# Substitutions in a minibinder against a DUF2924 domain-containing protein

Our target is a DUF2924 domain-containing protein from Alphaproteobacteria.

Target sequence: MAETLFHCDDALWQRFVALCRDRDETPGAVLRDLVRLEVKRNAARKAKSDEVIDERLLVRLRLLVAEALAEAESWSTLQAALRLRGLRFVASGGGLVLTDLATGKPLAKSSDVGPAYLALVRRFGAGFPGHPRPGLAAQALRPPAPPSDVRGSAGGQAR

Starting minibinder: SLFSPNRTLIKAYILRKDGNWYYYLEFEENGRKIYFLIIMDKYGNVKIYPGVPMSLDEFRRFVRQ

Predicted complex (target, then binder):
Amino acid sequence: MAETLFHCDDALWQRFVALCRDRDETPGAVLRDLVRLEVKRNAARKAKSDEVIDERLLVRLRLLVAEALAEAESWSTLQAALRLRGLRFVASGGGLVLTDLATGKPLAKSSDVGPAYLALVRRFGAGFPGHPRPGLAAQALRPPAPPSDVRGSAGGQAR
Amino acid sequence: SLFSPNRTLIKAYILRKDGNWYYYLEFEENGRKIYFLIIMDKYGNVKIYPGVPMSLDEFRRFVRQ
Repeated sequence: MAETLFHCDDALWQRFVALCRDRDETPGAVLRDLVRLEVKRNAARKAKSDEVIDERLLVRLRLLVAEALAEAESWSTLQAALRLRGLRFVASGGGLVLTDLATGKPLAKSSDVGPAYLALVRRFGAGFPGHPRPGLAAQALRPPAPPSDVRGSAGGQAR
Repeated sequence: SLFSPNRTLIKAYILRKDGNWYYYLEFEENGRKIYFLIIMDKYGNVKIYPGVPMSLDEFRRFVRQ
């Protein structure tokens, strides 16, 4: 039996206790379940990260995309590098899909062959040109909210 | 370029960890083995390095570090 101490905001803790009471469960039982769930979720992520992939088409697509990304400095240079390899990214839903340049056939989501769309938005500092969901890119590029402005420190000292 | 007419992909291991992608590649070109290691971070920044031969278990241990 392990025992540990942690500090929690009182208001947050009281809301948690109330949730436990509403479910007829003790806080200890709920916490044990949450810890078990987190350990299980982390193990599933590790198992997924250890997956060996030997599907020749998917492997080839991932390598071609990785090579294009290594050369790219912008959306336009990425698309040029993909085009040389017979590929093209196209906007689809809230992301991108890799397509065969010659046929237009969708081959894979960007997240299945490399980084997800919004990760690329952050790398290139701009949304994919002509993407129908410009708000997604704009949100991903917003800086974190700054600390409170120091307006209250403005001098009231009239001379 | 990773691909060329006289280069054949013999082996590829691809692992993901903490949003990063790790590729171990073994090619044969003109009777010689050629190895690459590719690391892509979670933002899609890619570095391609000359590699050394690794088993799948050695590659898993490398990625785990």

Nothing here is measured in the lab: every structure and every effect on binding is a computer prediction.

Round 1. We begin with Leu25→Ala, on the binder's second strand, where the leucine packs against the target's Leu63. Placed in the starting design, it favorably shifts predicted binding. Alanine still touches Leu63, and now the binder's Leu9 does too, while its Tyr23 reaches the target's Ala66. Binder Met40 loses Ala66 and Leu69. Perhaps the smaller side chain lets its neighbors settle around the target helix. This variant becomes the parent, the design we build on.

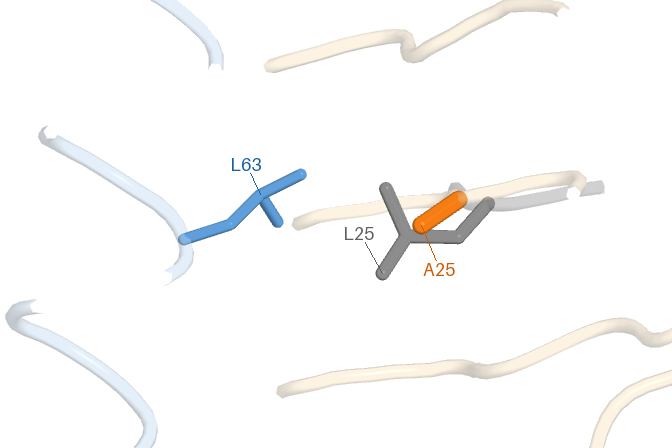
Leu25→Ala beside the target's Leu63, with the old side chain in gray, the new one in orange and the target in blue. Only one of the repeated predictions is pictured each time, with dashes for its possible hydrogen bonds; the text counts only contacts that most of the models share.

Round 2. Next is Leu9→Ala, on the first strand. The leucine packs on the target's Leu63 and makes a backbone hydrogen bond to Arg56. In the prediction, this variant seems to bind much less strongly than the parent. Alanine keeps no steady contact with the target, suggesting that this position needs a side chain long enough to reach the helix. We keep Leu9.

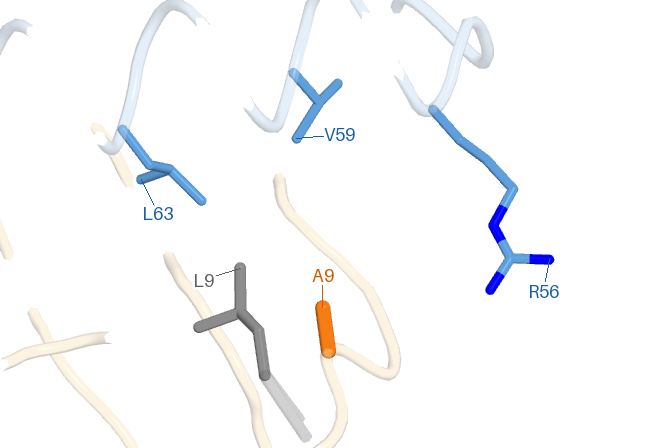
Leu9→Ala, with the target's Arg56, Val59 and Leu63.

Round 3. Ser1→Ile alters the binder's opening loop, where serine donates a hydrogen bond to the target's Glu67. The change decreases predicted affinity. Isoleucine only grazes Glu67. A hydrocarbon side chain cannot stand in for a hydroxyl next to a carboxylate, which probably explains the loss, and serine stays.

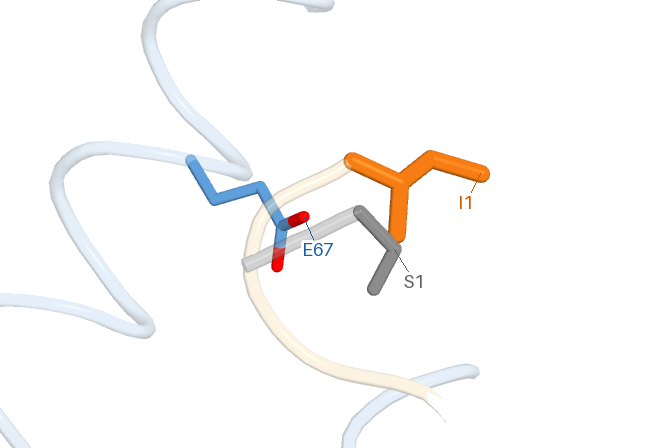
Ser1→Ile, with the target's Glu67.

Round 4. Now take Tyr23→Ser/Ile48→Met. Tyr23, on the second strand, lies against the target's Arg62, Leu63 and Ala66; Ile48, on the fourth, against Glu67 and Ala70. Placed in the parent, the pair unfavorably shifts modelled binding, and we drop it. Serine hardly reaches Leu63, and methionine keeps only Glu67. Both positions cover less of the helix, so either could be responsible.

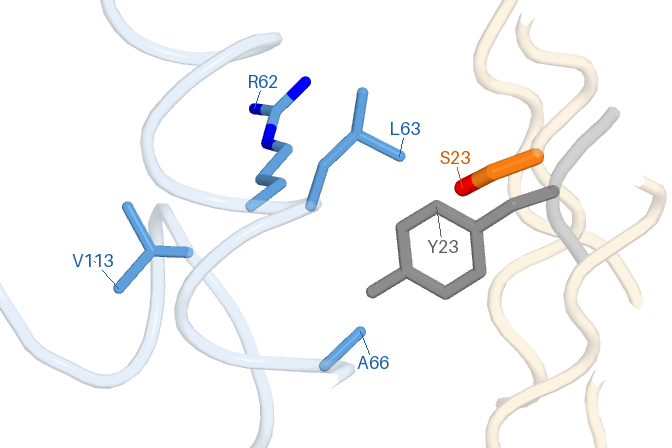
Tyr23→Ser, with the target's Arg62, Leu63, Ala66 and Val113.

Round 5. In Ala25→Gln/Tyr43→Phe, we replace the alanine touching the target's Leu63 and a loop tyrosine resting on its Arg122. It seems this variant would bind far less strongly than the parent, according to the prediction. No reliable bound arrangement emerges, so we have no contacts to read. A larger, polar glutamine beside Leu63 is a plausible problem, but this round cannot separate the substitutions. Neither is kept.

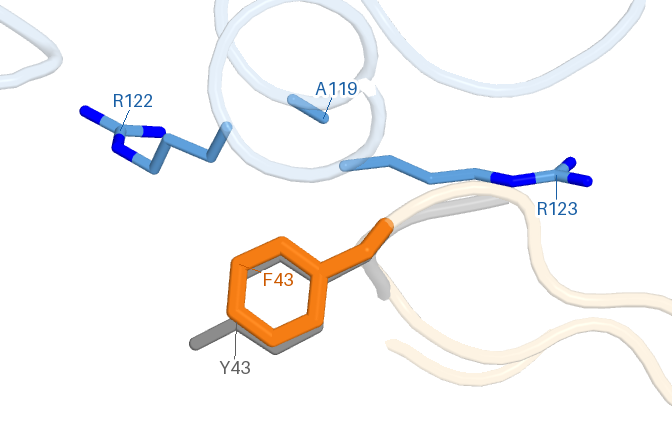
Tyr43→Phe, overlaid on the parent's pose, with the target's Ala119, Arg122 and Arg123.

Round 6. Phe3→Val/Ala25→Met again involves the alanine beside Leu63, along with an opening-loop phenylalanine that spans the target's Arg60, Leu63 and Leu64. The change sharply decreases computed affinity. Valine keeps the leucines and makes a backbone hydrogen bond to Glu67, but loses Arg60. Methionine touches Leu63, while the binder's Leu9 and Tyr23 come away from it. Crowding at 25 and lost coverage at 3 may both contribute. The parent stands.

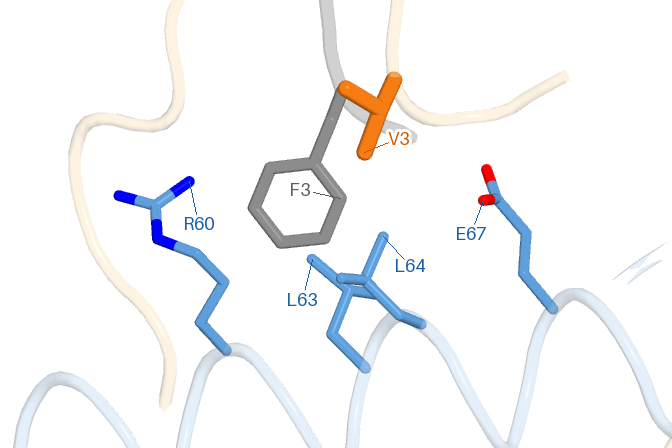
Phe3→Val, with the target's Arg60, Leu63, Leu64 and Glu67.

Round 7. Phe3→Tyr/Tyr23→Asp changes two rings that both touch the target's Leu63, with Phe3 also on Arg60 and Leu64, and Tyr23 on Arg62 and Ala66. In the parent, the pair shifts predicted binding unfavorably. Tyr3 keeps the same partners. Asp23 forms a salt bridge with Arg62 but loses Ala66. Apparently that charge pairing does not make up for the other effects of these substitutions, and we leave both behind.

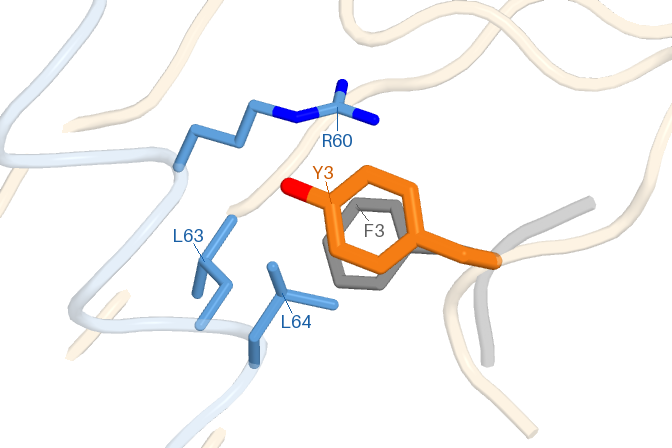
Phe3→Tyr, with the target's Arg60, Leu63 and Leu64.

Round 8. We turn to Ile14→Ser/Tyr43→Lys. Ile14, on the first strand, packs against the target's Arg62, and Tyr43 against Arg122. This variant appears, as modelled, to bind less strongly than the parent. Serine hydrogen-bonds to Arg62, but lysine merely brushes Pro115, Ala119, Leu120 and Arg123. Despite some new contacts elsewhere, the binder's Asn45 and Ile48 lose packing. A positive charge near the target's arginines may be unwelcome, though serine could share the cost. We keep neither.

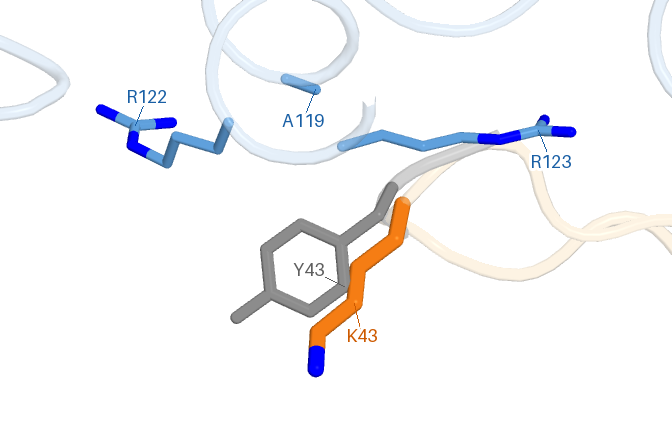
Tyr43→Lys, with the target's Ala119, Arg122 and Arg123.

Round 9. Consider Phe3→Trp/Met40→Asn. Phe3 covers the target's Arg60, Leu63 and Leu64, while Met40, on the third strand, meets the target loop at Gly114 and Pro115. The change greatly decreases expected affinity, and no dependable placement is found for the binder. Tryptophan might be too bulky, or asparagine too short and polar; we have no contacts to tell us which. The parent is unchanged.

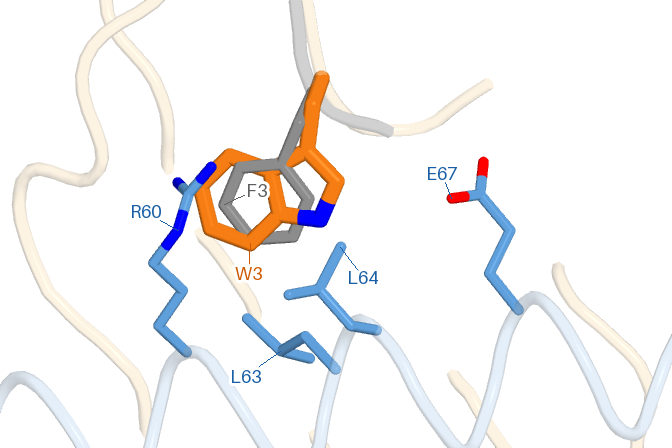
Phe3→Trp, with the target's Arg60, Leu63, Leu64 and Glu67.

Round 10. Leu2→Val/Ala25→Leu restores the original residue next to the target's Leu63 and shortens an opening-loop leucine that holds Glu67 through packing and a backbone hydrogen bond. Placed in the parent, the pair shifts predicted binding very unfavorably and is discarded. Val2 has no lasting contact. Leu25 touches Leu63, but the binder's Leu9 no longer does, echoing round 1 in reverse. Losing the hold on Glu67 may add to the cost.

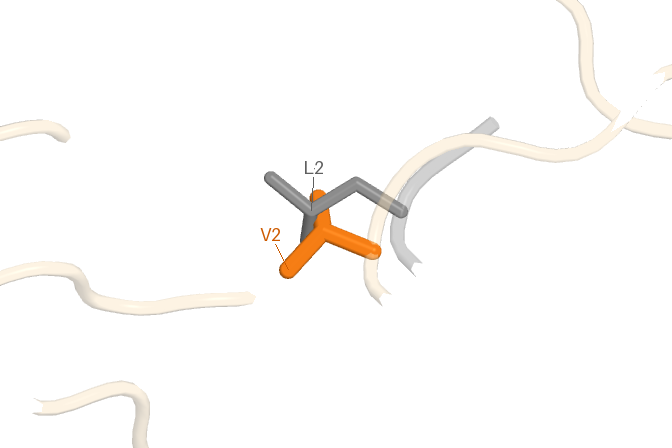
Leu2→Val, with the parent overlaid on the new pose and no target residue near enough to draw.

Round 11. Leu9→Met/Ala12→Val works on the first strand. Leu9 contacts the target's Arg56 and Leu63, and Ala12 just skims Val59. In the prediction, this variant seems to bind more strongly than the parent. Methionine keeps the backbone hydrogen bond to Arg56 and packs on Val59, while valine reaches both Val59 and Leu63. The binder's Ile14 and Trp21 lose Arg62, and Trp21 loses Gly114 too. Fuller hydrophobic cover around Val59 likely outweighs these losses, though we cannot credit either substitution alone. This is our new parent.

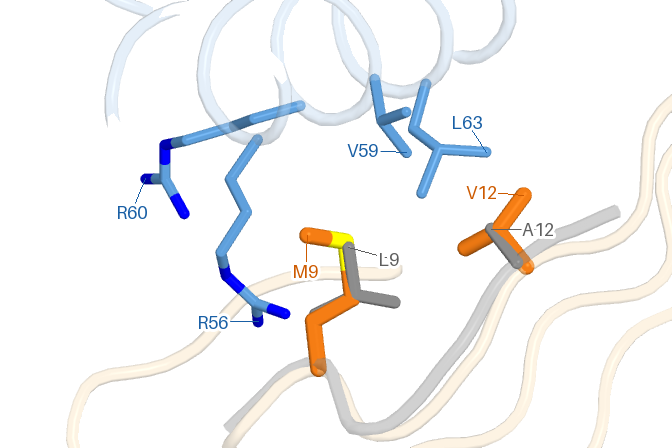
Leu9→Met/Ala12→Val, with the target's Arg56, Val59, Arg60 and Leu63.

Round 12. Now comes Met40→Gln/Gly44→Gln. Met40 rests on the target's Gly114 and Pro115, and Gly44, on the fourth strand, makes a backbone hydrogen bond to Arg123. The change decreases modelled affinity. Gln40 hydrogen-bonds to Arg62, and Gln44 packs on Leu69, Gly114 and Pro115 without the bond to Arg123. The whole binder shifts, and its Leu2 lets go of Glu67. The new side chains may be levering it out of place. We stay with the parent.

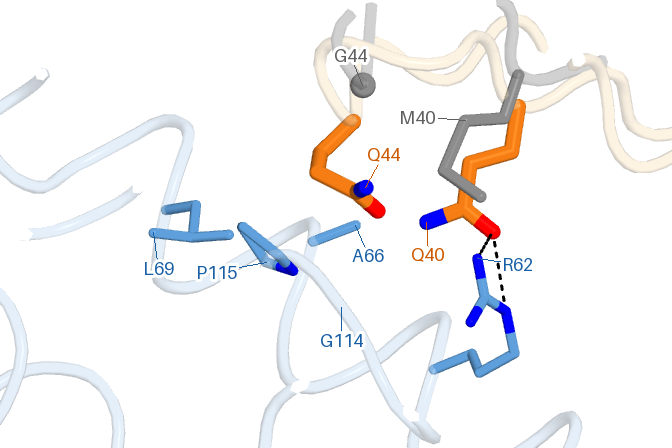
Met40→Gln/Gly44→Gln, with the parent overlaid on the new pose and the target's Arg62, Ala66, Leu69, Gly114 and Pro115.

Round 13. Here Phe3→Tyr comes alone, at the ring covering the target's Arg60, Leu63 and Leu64. In the parent, it unfavorably shifts computed binding. Tyrosine touches the same residues, so the contacts do not explain the result. Its hydroxyl may be poorly accommodated by this leucine-rich patch, which could also account for some of round 7. Phe3 stays.

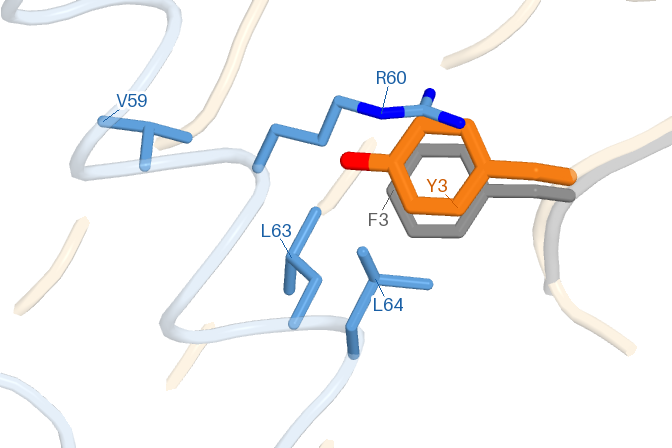
Phe3→Tyr, with the target's Val59, Arg60, Leu63 and Leu64.

Round 14. Tyr23→Gly/Ala25→Arg replaces two second-strand residues that both touch the target's Leu63. This variant is predicted to bind far less strongly than the parent, and no trustworthy complex emerges. Glycine removes a ring and can destabilize a strand, while arginine brings bulk and charge toward a hydrophobic spot. Either could be the cause, and neither goes forward.

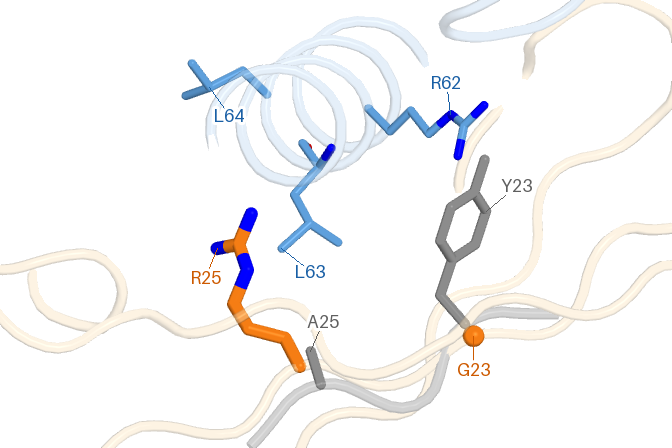
Tyr23→Gly/Ala25→Arg, overlaid on the parent's pose, with the target's Arg62, Leu63 and Leu64.

Round 15. We try Leu2→Phe. The leucine now packs on the target's Leu63 and Glu67, with its backbone hydrogen bond to Glu67. The change does not appreciably alter predicted affinity. Phenylalanine preserves all of these contacts, so either large hydrophobic side chain seems to serve. With no clear gain, we retain leucine.

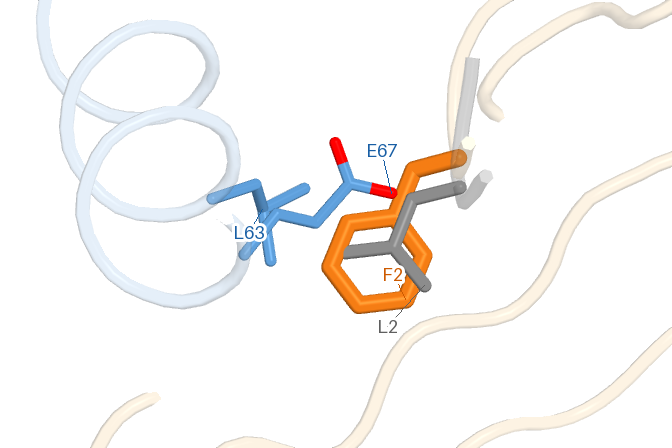
Leu2→Phe, with the target's Leu63 and Glu67.

Round 16. Tyr43→Phe takes the hydroxyl off the loop ring that lies against the target's Arg122. Placed in the parent, it leaves modelled binding about where it was. Phenylalanine packs on Arg122 too, so the ring appears to matter more than the hydroxyl. That points toward Ala25→Gln as the trouble in round 5, although the parent differed then. We keep tyrosine.

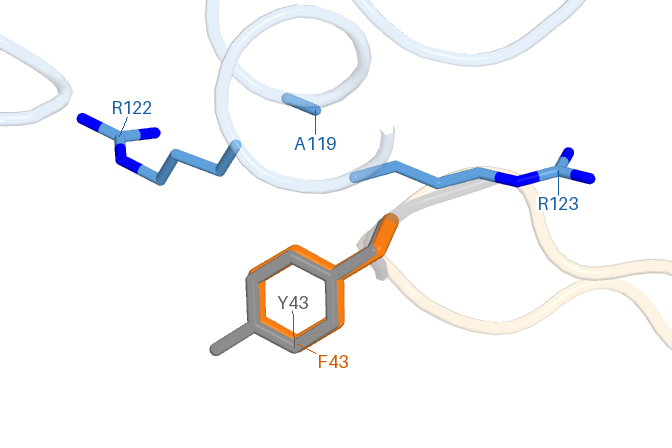
Tyr43→Phe, with the target's Ala119, Arg122 and Arg123.

Round 17. Ile38→Trp enlarges a third-strand residue that only lightly touches the target's Leu63 and Ala66. As computed, the variant seems to bind about as strongly as the parent. Tryptophan packs on Ala66 and Glu67, and the binder's Ile14 and Trp21 regain Arg62, but its Leu2, Ala25 and Val46 all lose packing. The gains and losses may simply cancel, and isoleucine remains.

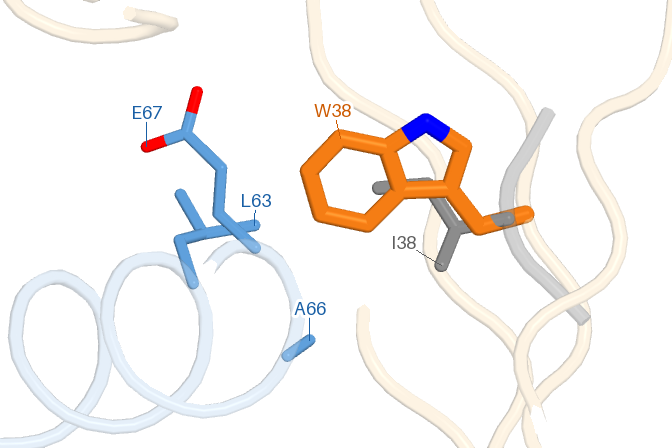
Ile38→Trp, with the target's Leu63, Ala66 and Glu67.

Round 18. Trp21→Glu/Tyr24→Leu changes two second-strand residues, neither in steady contact with the target in this parent. The change increases predicted affinity. Glu21 forms a salt bridge with the target's Arg62, while Leu24 stays out of contact. The binder's Tyr23 now packs on Arg62 and hydrogen-bonds to it, and Met9 gains Arg60, though Ala25 leaves Leu63. Pairing Arg62 with an acid while keeping the neighboring ring is the likeliest explanation, but Leu24 could help indirectly. Both substitutions enter the parent.

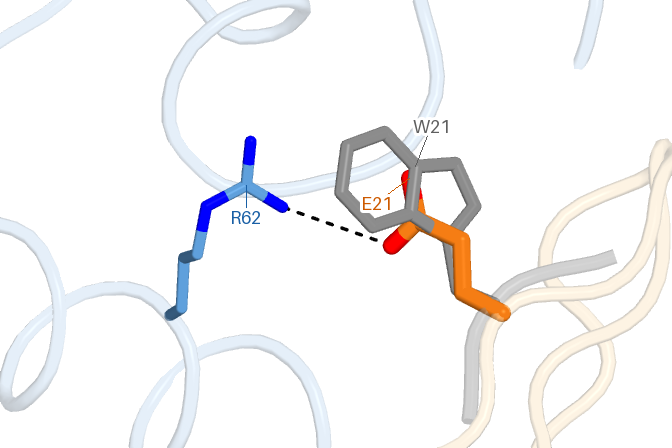
Trp21→Glu, with the target's Arg62.

Round 19. In Tyr43→Trp/Gly44→Tyr, the outgoing tyrosine packs on the target's Arg122 and Arg123, and the glycine's backbone hydrogen-bonds to Arg123. Placed in the parent, the pair unfavorably shifts expected binding. Yet Trp43 adds Ala119, and Tyr44 keeps the bond to Arg123, packs on Leu69, Gly114, Pro115 and Ala119, and hydrogen-bonds to the Gly114 backbone. The binder's Met40 does lose Pro115, but the contacts hardly explain the decline. Replacing glycine may strain the backbone, which would also fit round 12. We keep the parent.

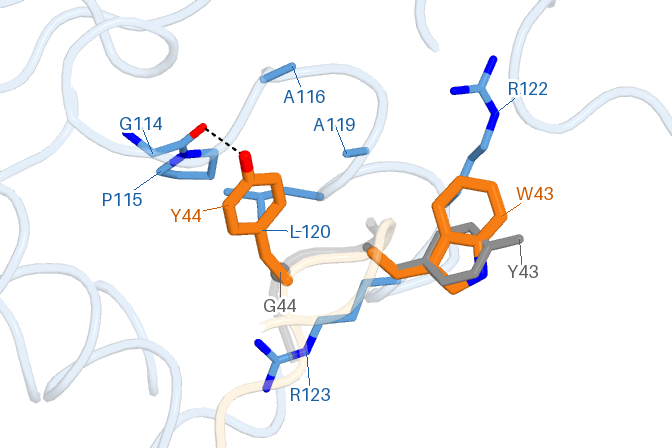
Tyr43→Trp/Gly44→Tyr, with the target's Gly114, Pro115, Ala119, Arg122 and Arg123 among the residues drawn.

Our best design, then, comes from round 18 and carries Leu9→Met/Ala12→Val/Trp21→Glu/Tyr24→Leu/Leu25→Ala. It is predicted to bind far better than the start, with a confidently modelled interface.

Final minibinder: SLFSPNRTMIKVYILRKDGNEYYLAEFEENGRKIYFLIIMDKYGNVKIYPGVPMSLDEFRRFVRQ

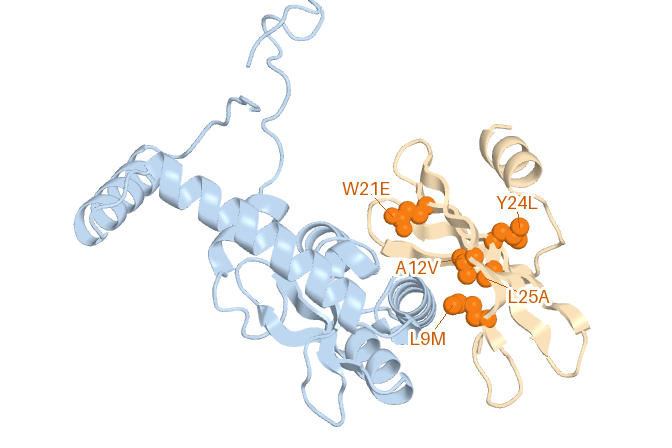
The final complex, with the target in pale blue, the binder in pale orange and the side chains that differ from the start as orange spheres.

So what does this target want? The predictions favor hydrophobic cover over its helix from Val59 to Ala70, centered on Leu63. On the binder, that means leucine or phenylalanine at 2, phenylalanine at 3, a long hydrophobic side chain at 9, and valine at 12 alongside Met9. Phe27, Val46 and Ile48 complete the cover, though none is tested alone. Position 25 does best as alanine, apparently leaving its neighbors room.

Around that patch, the predictions favor matched polar partners: Ser1 and the backbone of residue 2 for the target's Glu67, and Glu21 with Tyr23 for its Arg62. At the target's second patch, they favor the binder's Met40 against Gly114 and Pro115, tyrosine or phenylalanine at 43 against Arg122, and Gly44 and Asn45 hydrogen-bonding to Arg123.

They argue against alanine at binder position 9, isoleucine at 1, tyrosine at 3 and bulk at 25. More tentatively, since these come only in pairs, they discourage removing the ring at 23, polar residues at 40, lysine at 43 and large side chains at 44. And they do not reward extra contacts as such: additions seem to pay off when the existing hold on the helix survives.